Interviewer: What surface does this binder cover on its target, a DUF3168 domain-containing protein from Acinetobacter?

Designer: The 69-residue minibinder lays two helices across a target helix, neighbouring strands and their loops. The patch has a largely hydrophobic middle and charged edges. Every structure and binding outcome here is a prediction, with no measurement behind it.

Interviewer: The target sequence is MSYLPIYKTLKQSPAVVAILGAEPRVYEDIAPVGATVPYVVWQDLGGKSLNYVDNMPADNDDVMYQLKVYDTNAERASEVRSVVRKALELYCYILNPRISGVDPPTKQYFRGFDASWIHEA

The starting binder is DEPLSPEEEEDFQNYERFLRFNLPYFKRKGLGRLLRVIMRQAYSEESSPAFRRRMFELYRELAEELERQ

The predicted pose of the binder on its target:
Amino acid sequence: MSYLPIYKTLKQSPAVVAILGAEPRVYEDIAPVGATVPYVVWQDLGGKSLNYVDNMPADNDDVMYQLKVYDTNAERASEVRSVVRKALELYCYILNPRISGVDPPTKQYFRGFDASWIHEA
Amino acid sequence: DEPLSPEEEEDFQNYERFLRFNLPYFKRKGLGRLLRVIMRQAYSEESSPAFRRRMFELYRELAEELERQ
């Protein structure tokens, strides 16, 4: 499923709405050109789940995704990541909690995480 | 044992809240699923030995709770 309820869940968080707007700046796959910072982009990782500890096949309940916060201020991007993670924390578990970098064309920092949303069949 | 860094403490609290909120799911799926999720969280790229010990202590507590239910 490529339509995880991430937007809906984040829209329900007052802390997220205070930062990202009432129709929060949360986009699947790609943000609009010129999107106001900070904004969030998330993407479904195609259902892949690597079991790094026991080398077992992916669990059918796991839907992997990556979420990134983009901002021209690196510290603010990290702060927004914490707010977003807290809004999602009851519904997914983190696999890689601190993804960081810079998008060279836009000179925006990104701060993110990988997580698994649980979809019980 | 050594205290967790502030980042590790935030991670642990986040992970604990997730696990406790989803205990009904883990009851249905069984202790193997709970252990697998905890191991993936405990052995993240940046985890310290102290963080891993805290996570496995949490596993034992939750596993006992699920068996009592």

Each mutant is compared with the baseline, the best design so far. How does the binder edit R17→W affect binding strength?

Designer: Predicted strength falls sharply. R17, on the binder's first helix, packs against the target's E89 and forms a salt bridge with it, despite the positive K86 nearby. Tryptophan cannot supply that charge pairing, which may explain the loss, but the mutant has no reliable pose to inspect.

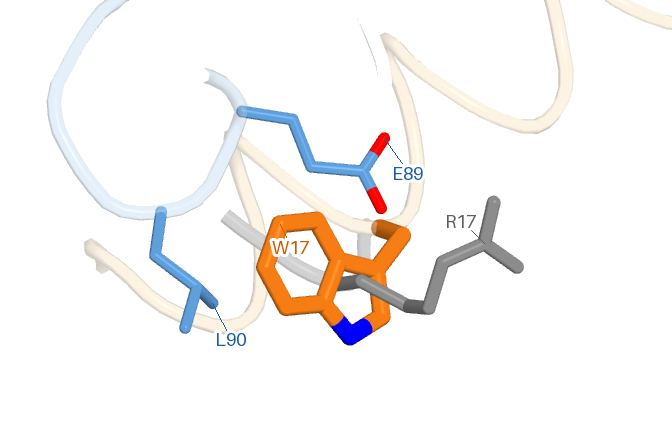
R17→W near target E89 and L90, with the old side chain gray, the new one orange and target residues blue. Only one of the repeated predictions is pictured each time, with dashes for its possible hydrogen bonds; the text goes by what most predictions agree on, which may be fewer bonds.

Interviewer: Does F18→Y hold the target more firmly?

Designer: No, far less firmly in the prediction. F18 sits mid-interface, against the target's stretch from E89 to Y93 and its I118. Tyrosine loses E89, L90 and Y91, while binder R40 loses its polar links to target D62 and Y93. The snug site probably has little room for a hydroxyl.

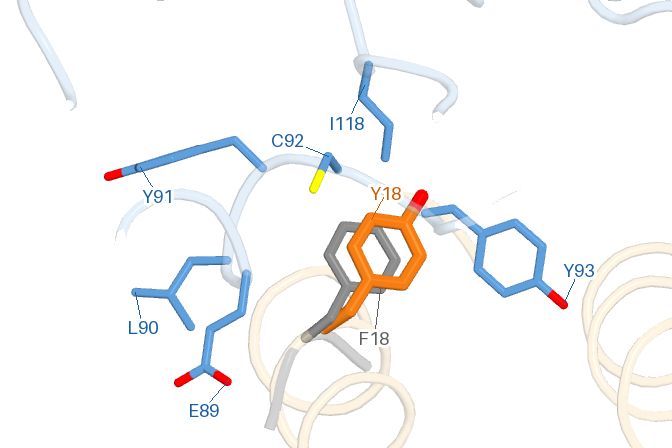
F18→Y with target E89, L90, Y91, C92, Y93 and I118.

Interviewer: Does the binder do better with E46→D?

Designer: No, predicted binding is about the same. The shorter aspartate gives up this loop position's salt bridge to target R98, so that link appears dispensable.

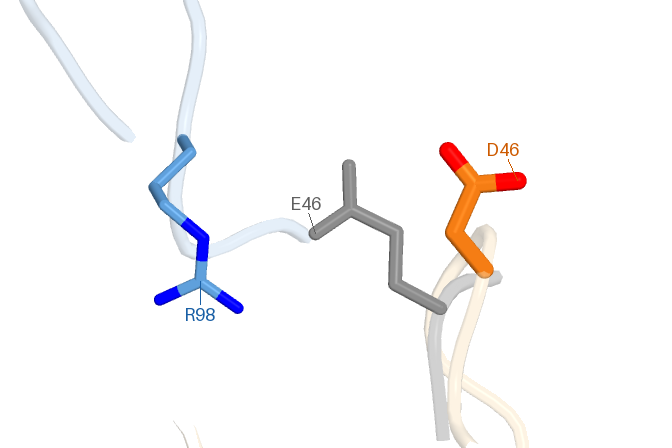
E46→D with target R98.

Interviewer: Is R33→K worth pursuing?

Designer: Yes, it is predicted to bind better and becomes the baseline. On the second helix, lysine keeps arginine's packing on target D59 and its salt bridges to D59 and D62. A positive charge suits this acidic patch, but the unchanged contacts don't explain lysine's advantage.

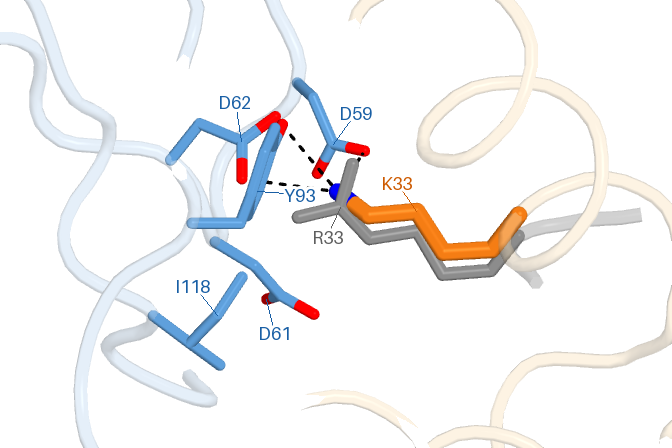
R33→K with target D59, D61, D62, Y93 and I118.

Interviewer: With K33 in place, what is the expected effect of E7→D?

Designer: Essentially none. Either acid, early in the first helix, rests against target R98, so the baseline keeps E7.

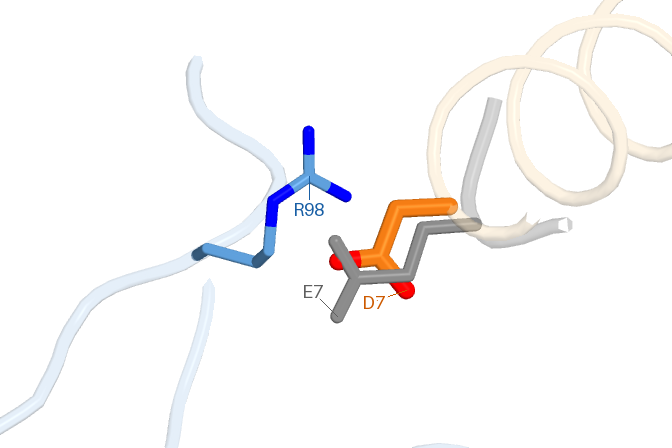
E7→D with target R98.

Interviewer: Does Q41→L make the binder stickier?

Designer: No, it is modelled as less sticky. Leucine on the second helix still packs against target Y93, and some packing appears elsewhere, but binder D11 loses touch with target P97. Glutamine's polar tip may matter, though these contacts don't establish that.

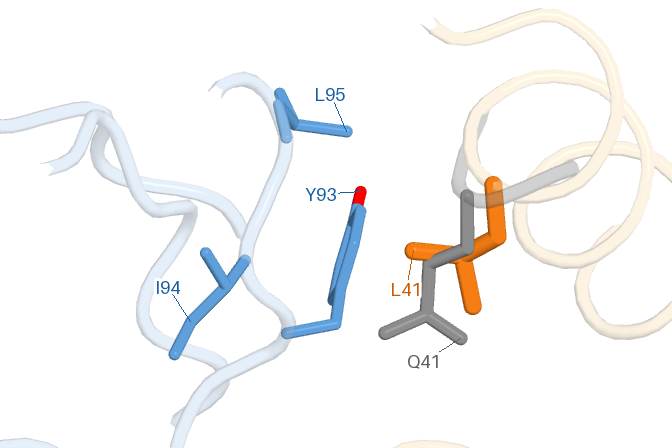
Q41→L with target Y93, I94 and L95.

Interviewer: What is the impact of M39→F?

Designer: Computed binding strength is about unchanged. Neither side chain at this second-helix position makes lasting contact with the target, so the ring adds no grip.

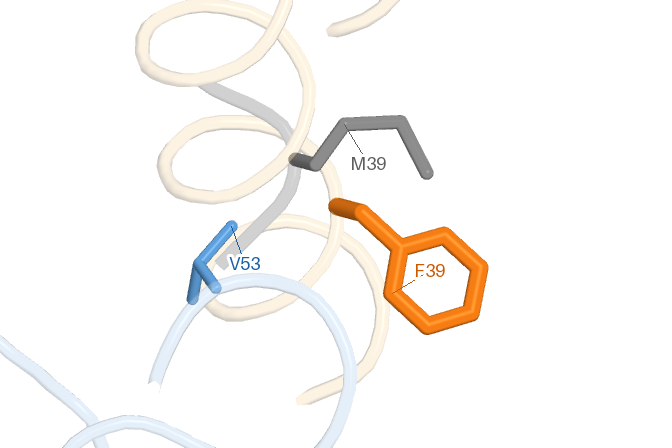
M39→F with target V53.

Interviewer: Would R28→W leave the target more firmly bound?

Designer: No, less firmly, by prediction. R28, late in the first helix, forms a salt bridge with target E120. Tryptophan finds no stable partner, and binder Y25 also loses its packing on E120. The positive charge probably helps secure this edge.

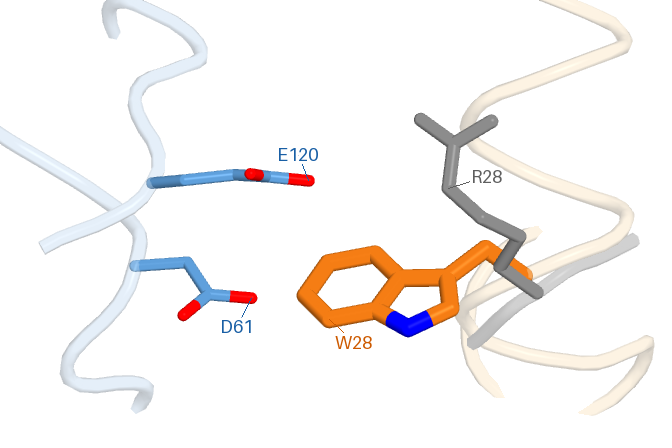
R28→W with target D61 and E120.

Interviewer: Is binding better with N14→E?

Designer: No, the computed result is about the same. N14, on the first helix, packs against target R85 and hydrogen bonds to target E89. Glutamate gains a salt bridge to R85 but puts its negative charge beside E89, so attraction and repulsion may cancel.

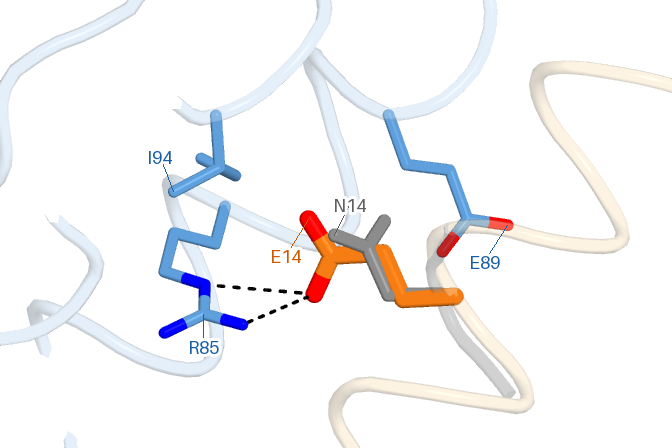
N14→E with target R85, E89 and I94.

Interviewer: Is D11→E a mutant to pursue?

Designer: No, it is predicted to bind far worse. D11, on the first helix, bridges the target's R85 and R98 and packs against P97. Glutamate retains only R85, and the binder's N14 loses its hydrogen bond to target E89. The charge is the same, so the longer reach seems to spoil the fit.

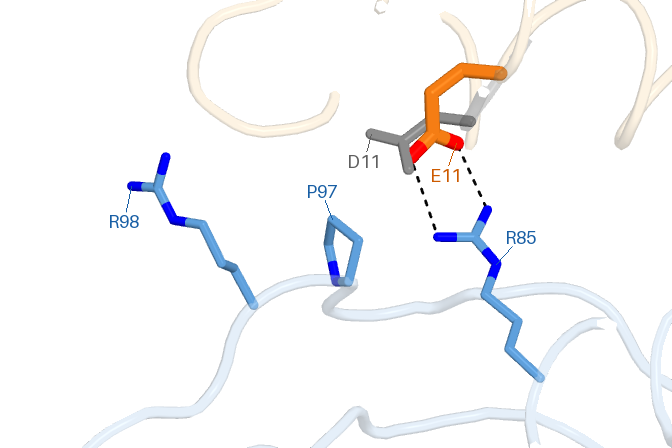
D11→E with target R85, P97 and R98.

Interviewer: What should we expect from N14→Q?

Designer: It is expected to enhance binding, and it joins K33 in the baseline. Glutamine keeps the hydrogen bond to target E89, adds hydrogen bonds to R85's side chain and backbone, and packs against both residues. It apparently offers glutamate's reach without the repulsion.

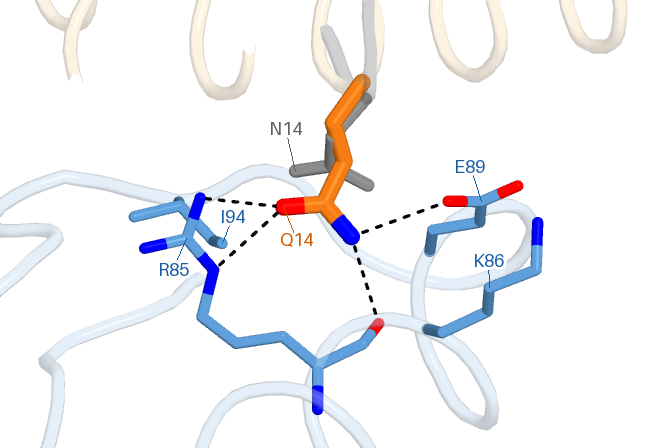
N14→Q with target R85, K86, E89 and I94.

Interviewer: Is the binder stickier with F21→H?

Designer: No, about equally sticky in the model, so F21 stays. Both rings pack against target L90 from the first helix, suggesting this spot tolerates a smaller, more polar ring.

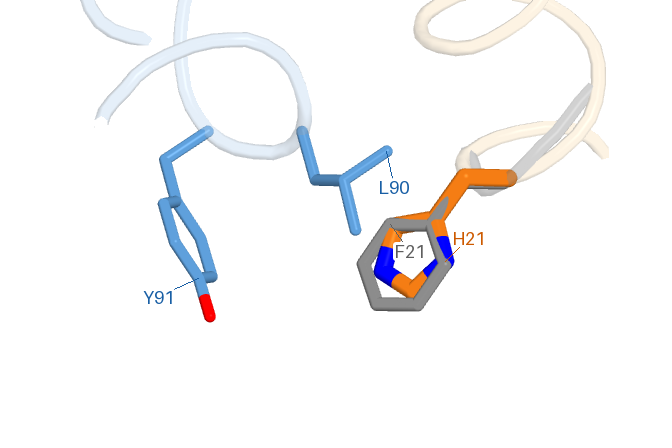
F21→H with target L90 and Y91.

Interviewer: How does Q41→I change binding strength?

Designer: Predicted strength drops steeply. In the current baseline, Q41 packs on target Y93 and also hydrogen bonds to the backbone of I94. Isoleucine keeps only the packing, and binder E7, D11 and Q14 lose contacts too. Like leucine, it lacks an amide, which suggests that hydrophobic packing alone falls short beside this strand.

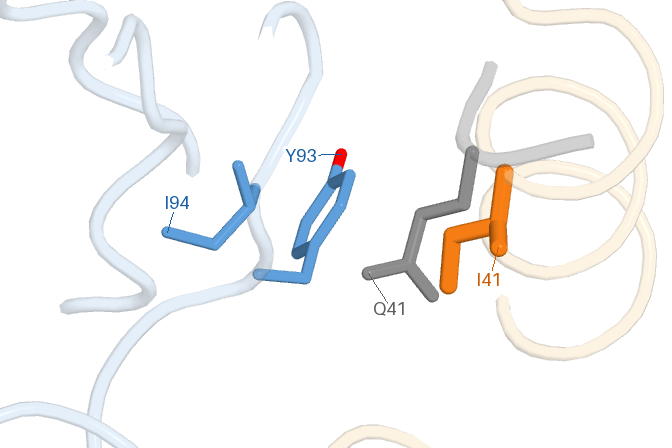
Q41→I with target Y93 and I94.

Interviewer: On this baseline, does E7→D give a firmer hold?

Designer: No, the predicted hold is about as firm. E7 now forms a salt bridge with target R98 as well as packing against it, and aspartate does the same. Length seems unimportant here.

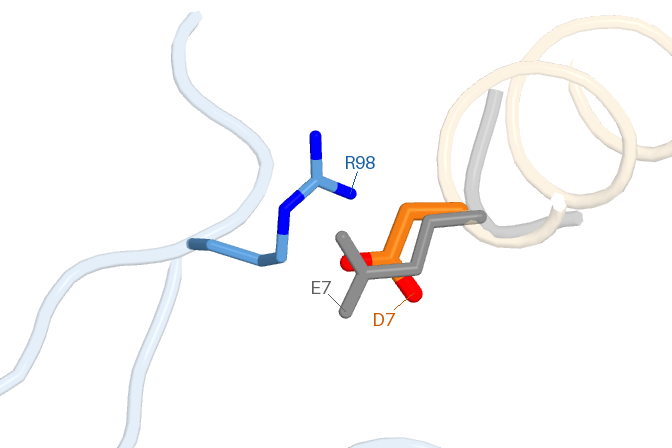
E7→D with target R98.

Interviewer: Does Y15→F improve binding?

Designer: No, modelled binding is worse. Y15, on the first helix, packs against target I94, whereas phenylalanine contacts Y93 instead, and binder D11, F18 and Q41 each lose some packing. The hydroxyl may help position the ring, although it shows no hydrogen bond to the target in the baseline.

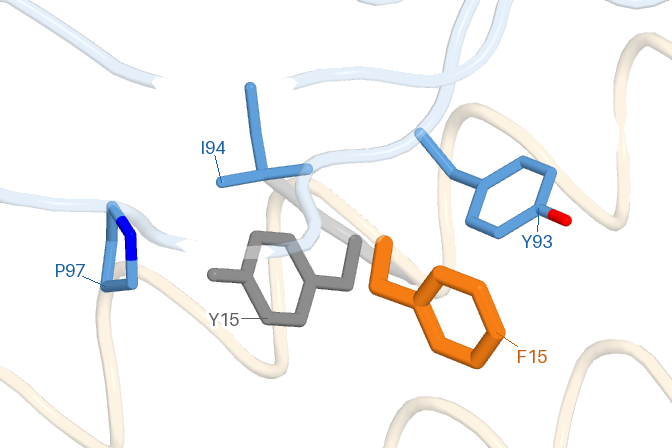
Y15→F with target Y93, I94 and P97.

Interviewer: Is M39→E worth taking further?

Designer: Not for binding, which is predicted to stay about level. Glutamate, like methionine and phenylalanine, has no sustained contact with the target here.

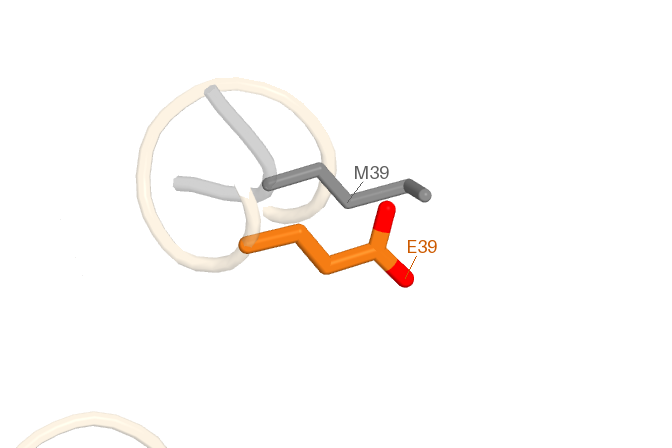
M39→E, with no target residue close enough to be drawn.

Interviewer: What is the expected effect of Q14→R?

Designer: It is expected to diminish binding. Arginine still packs against target R85 and E89, but gives up glutamine's hydrogen bonds and brings positive charge near target R85 and R98. Binder D11 also loses its salt bridge to R85. Repulsion probably disturbs this polar cluster.

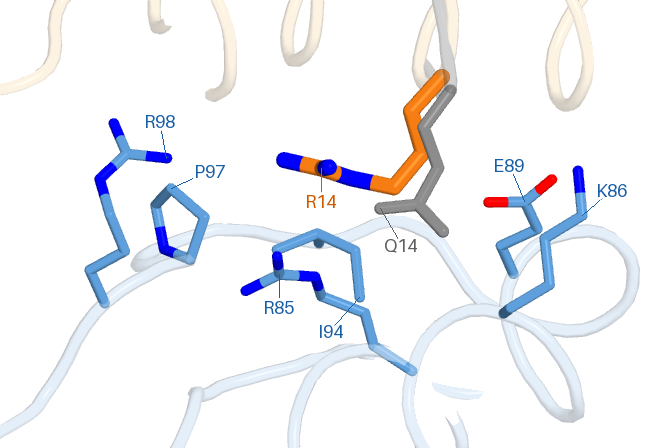
Q14→R with target R85, K86, E89, I94, P97 and R98.

Interviewer: Which design comes out best overall?

Designer: The one carrying R33→K and N14→Q. It is predicted to bind far better than the start, with a confidently modelled interface.

Its sequence is DEPLSPEEEEDFQQYERFLRFNLPYFKRKGLGKLLRVIMRQAYSEESSPAFRRRMFELYRELAEELERQ

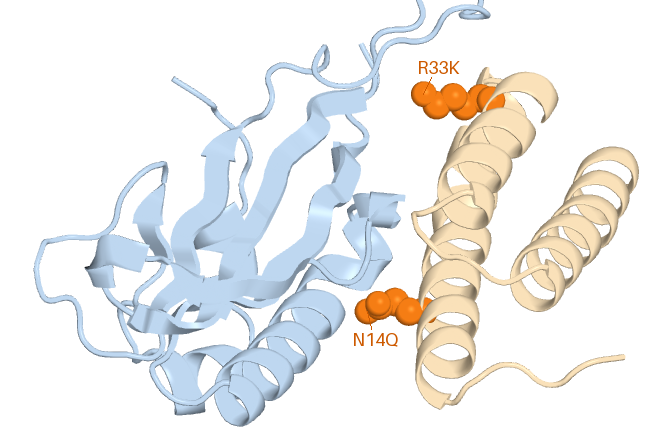
The final complex, with the target pale blue, the binder pale orange and the side chains changed by R33→K and N14→Q as orange spheres.

Interviewer: So what does this target want from a binder?

Designer: The predictions favor a closely fitted aromatic centre, with binder F18 on the target patch around L90 and Y93, and binder Y15 against I94. Around it, they favor a short acid at binder position 11 between target R85 and R98, and a long, neutral amide at 14 spanning R85 and E89. Glutamine at 41 suits the strand at Y93 and I94. The target's acids call for positive partners: arginine at 17 for E89, arginine at 28 for E120, and lysine at 33 for D59 and D62.

Binder positions 7, 21, 39 and 46 tolerate the edits tried. The predictions argue against tryptophan at 17 or 28, leucine or isoleucine at 41, and arginine at 14. They also warn against seemingly conservative swaps in the core: lengthening D11, adding a hydroxyl to F18 or removing it from Y15.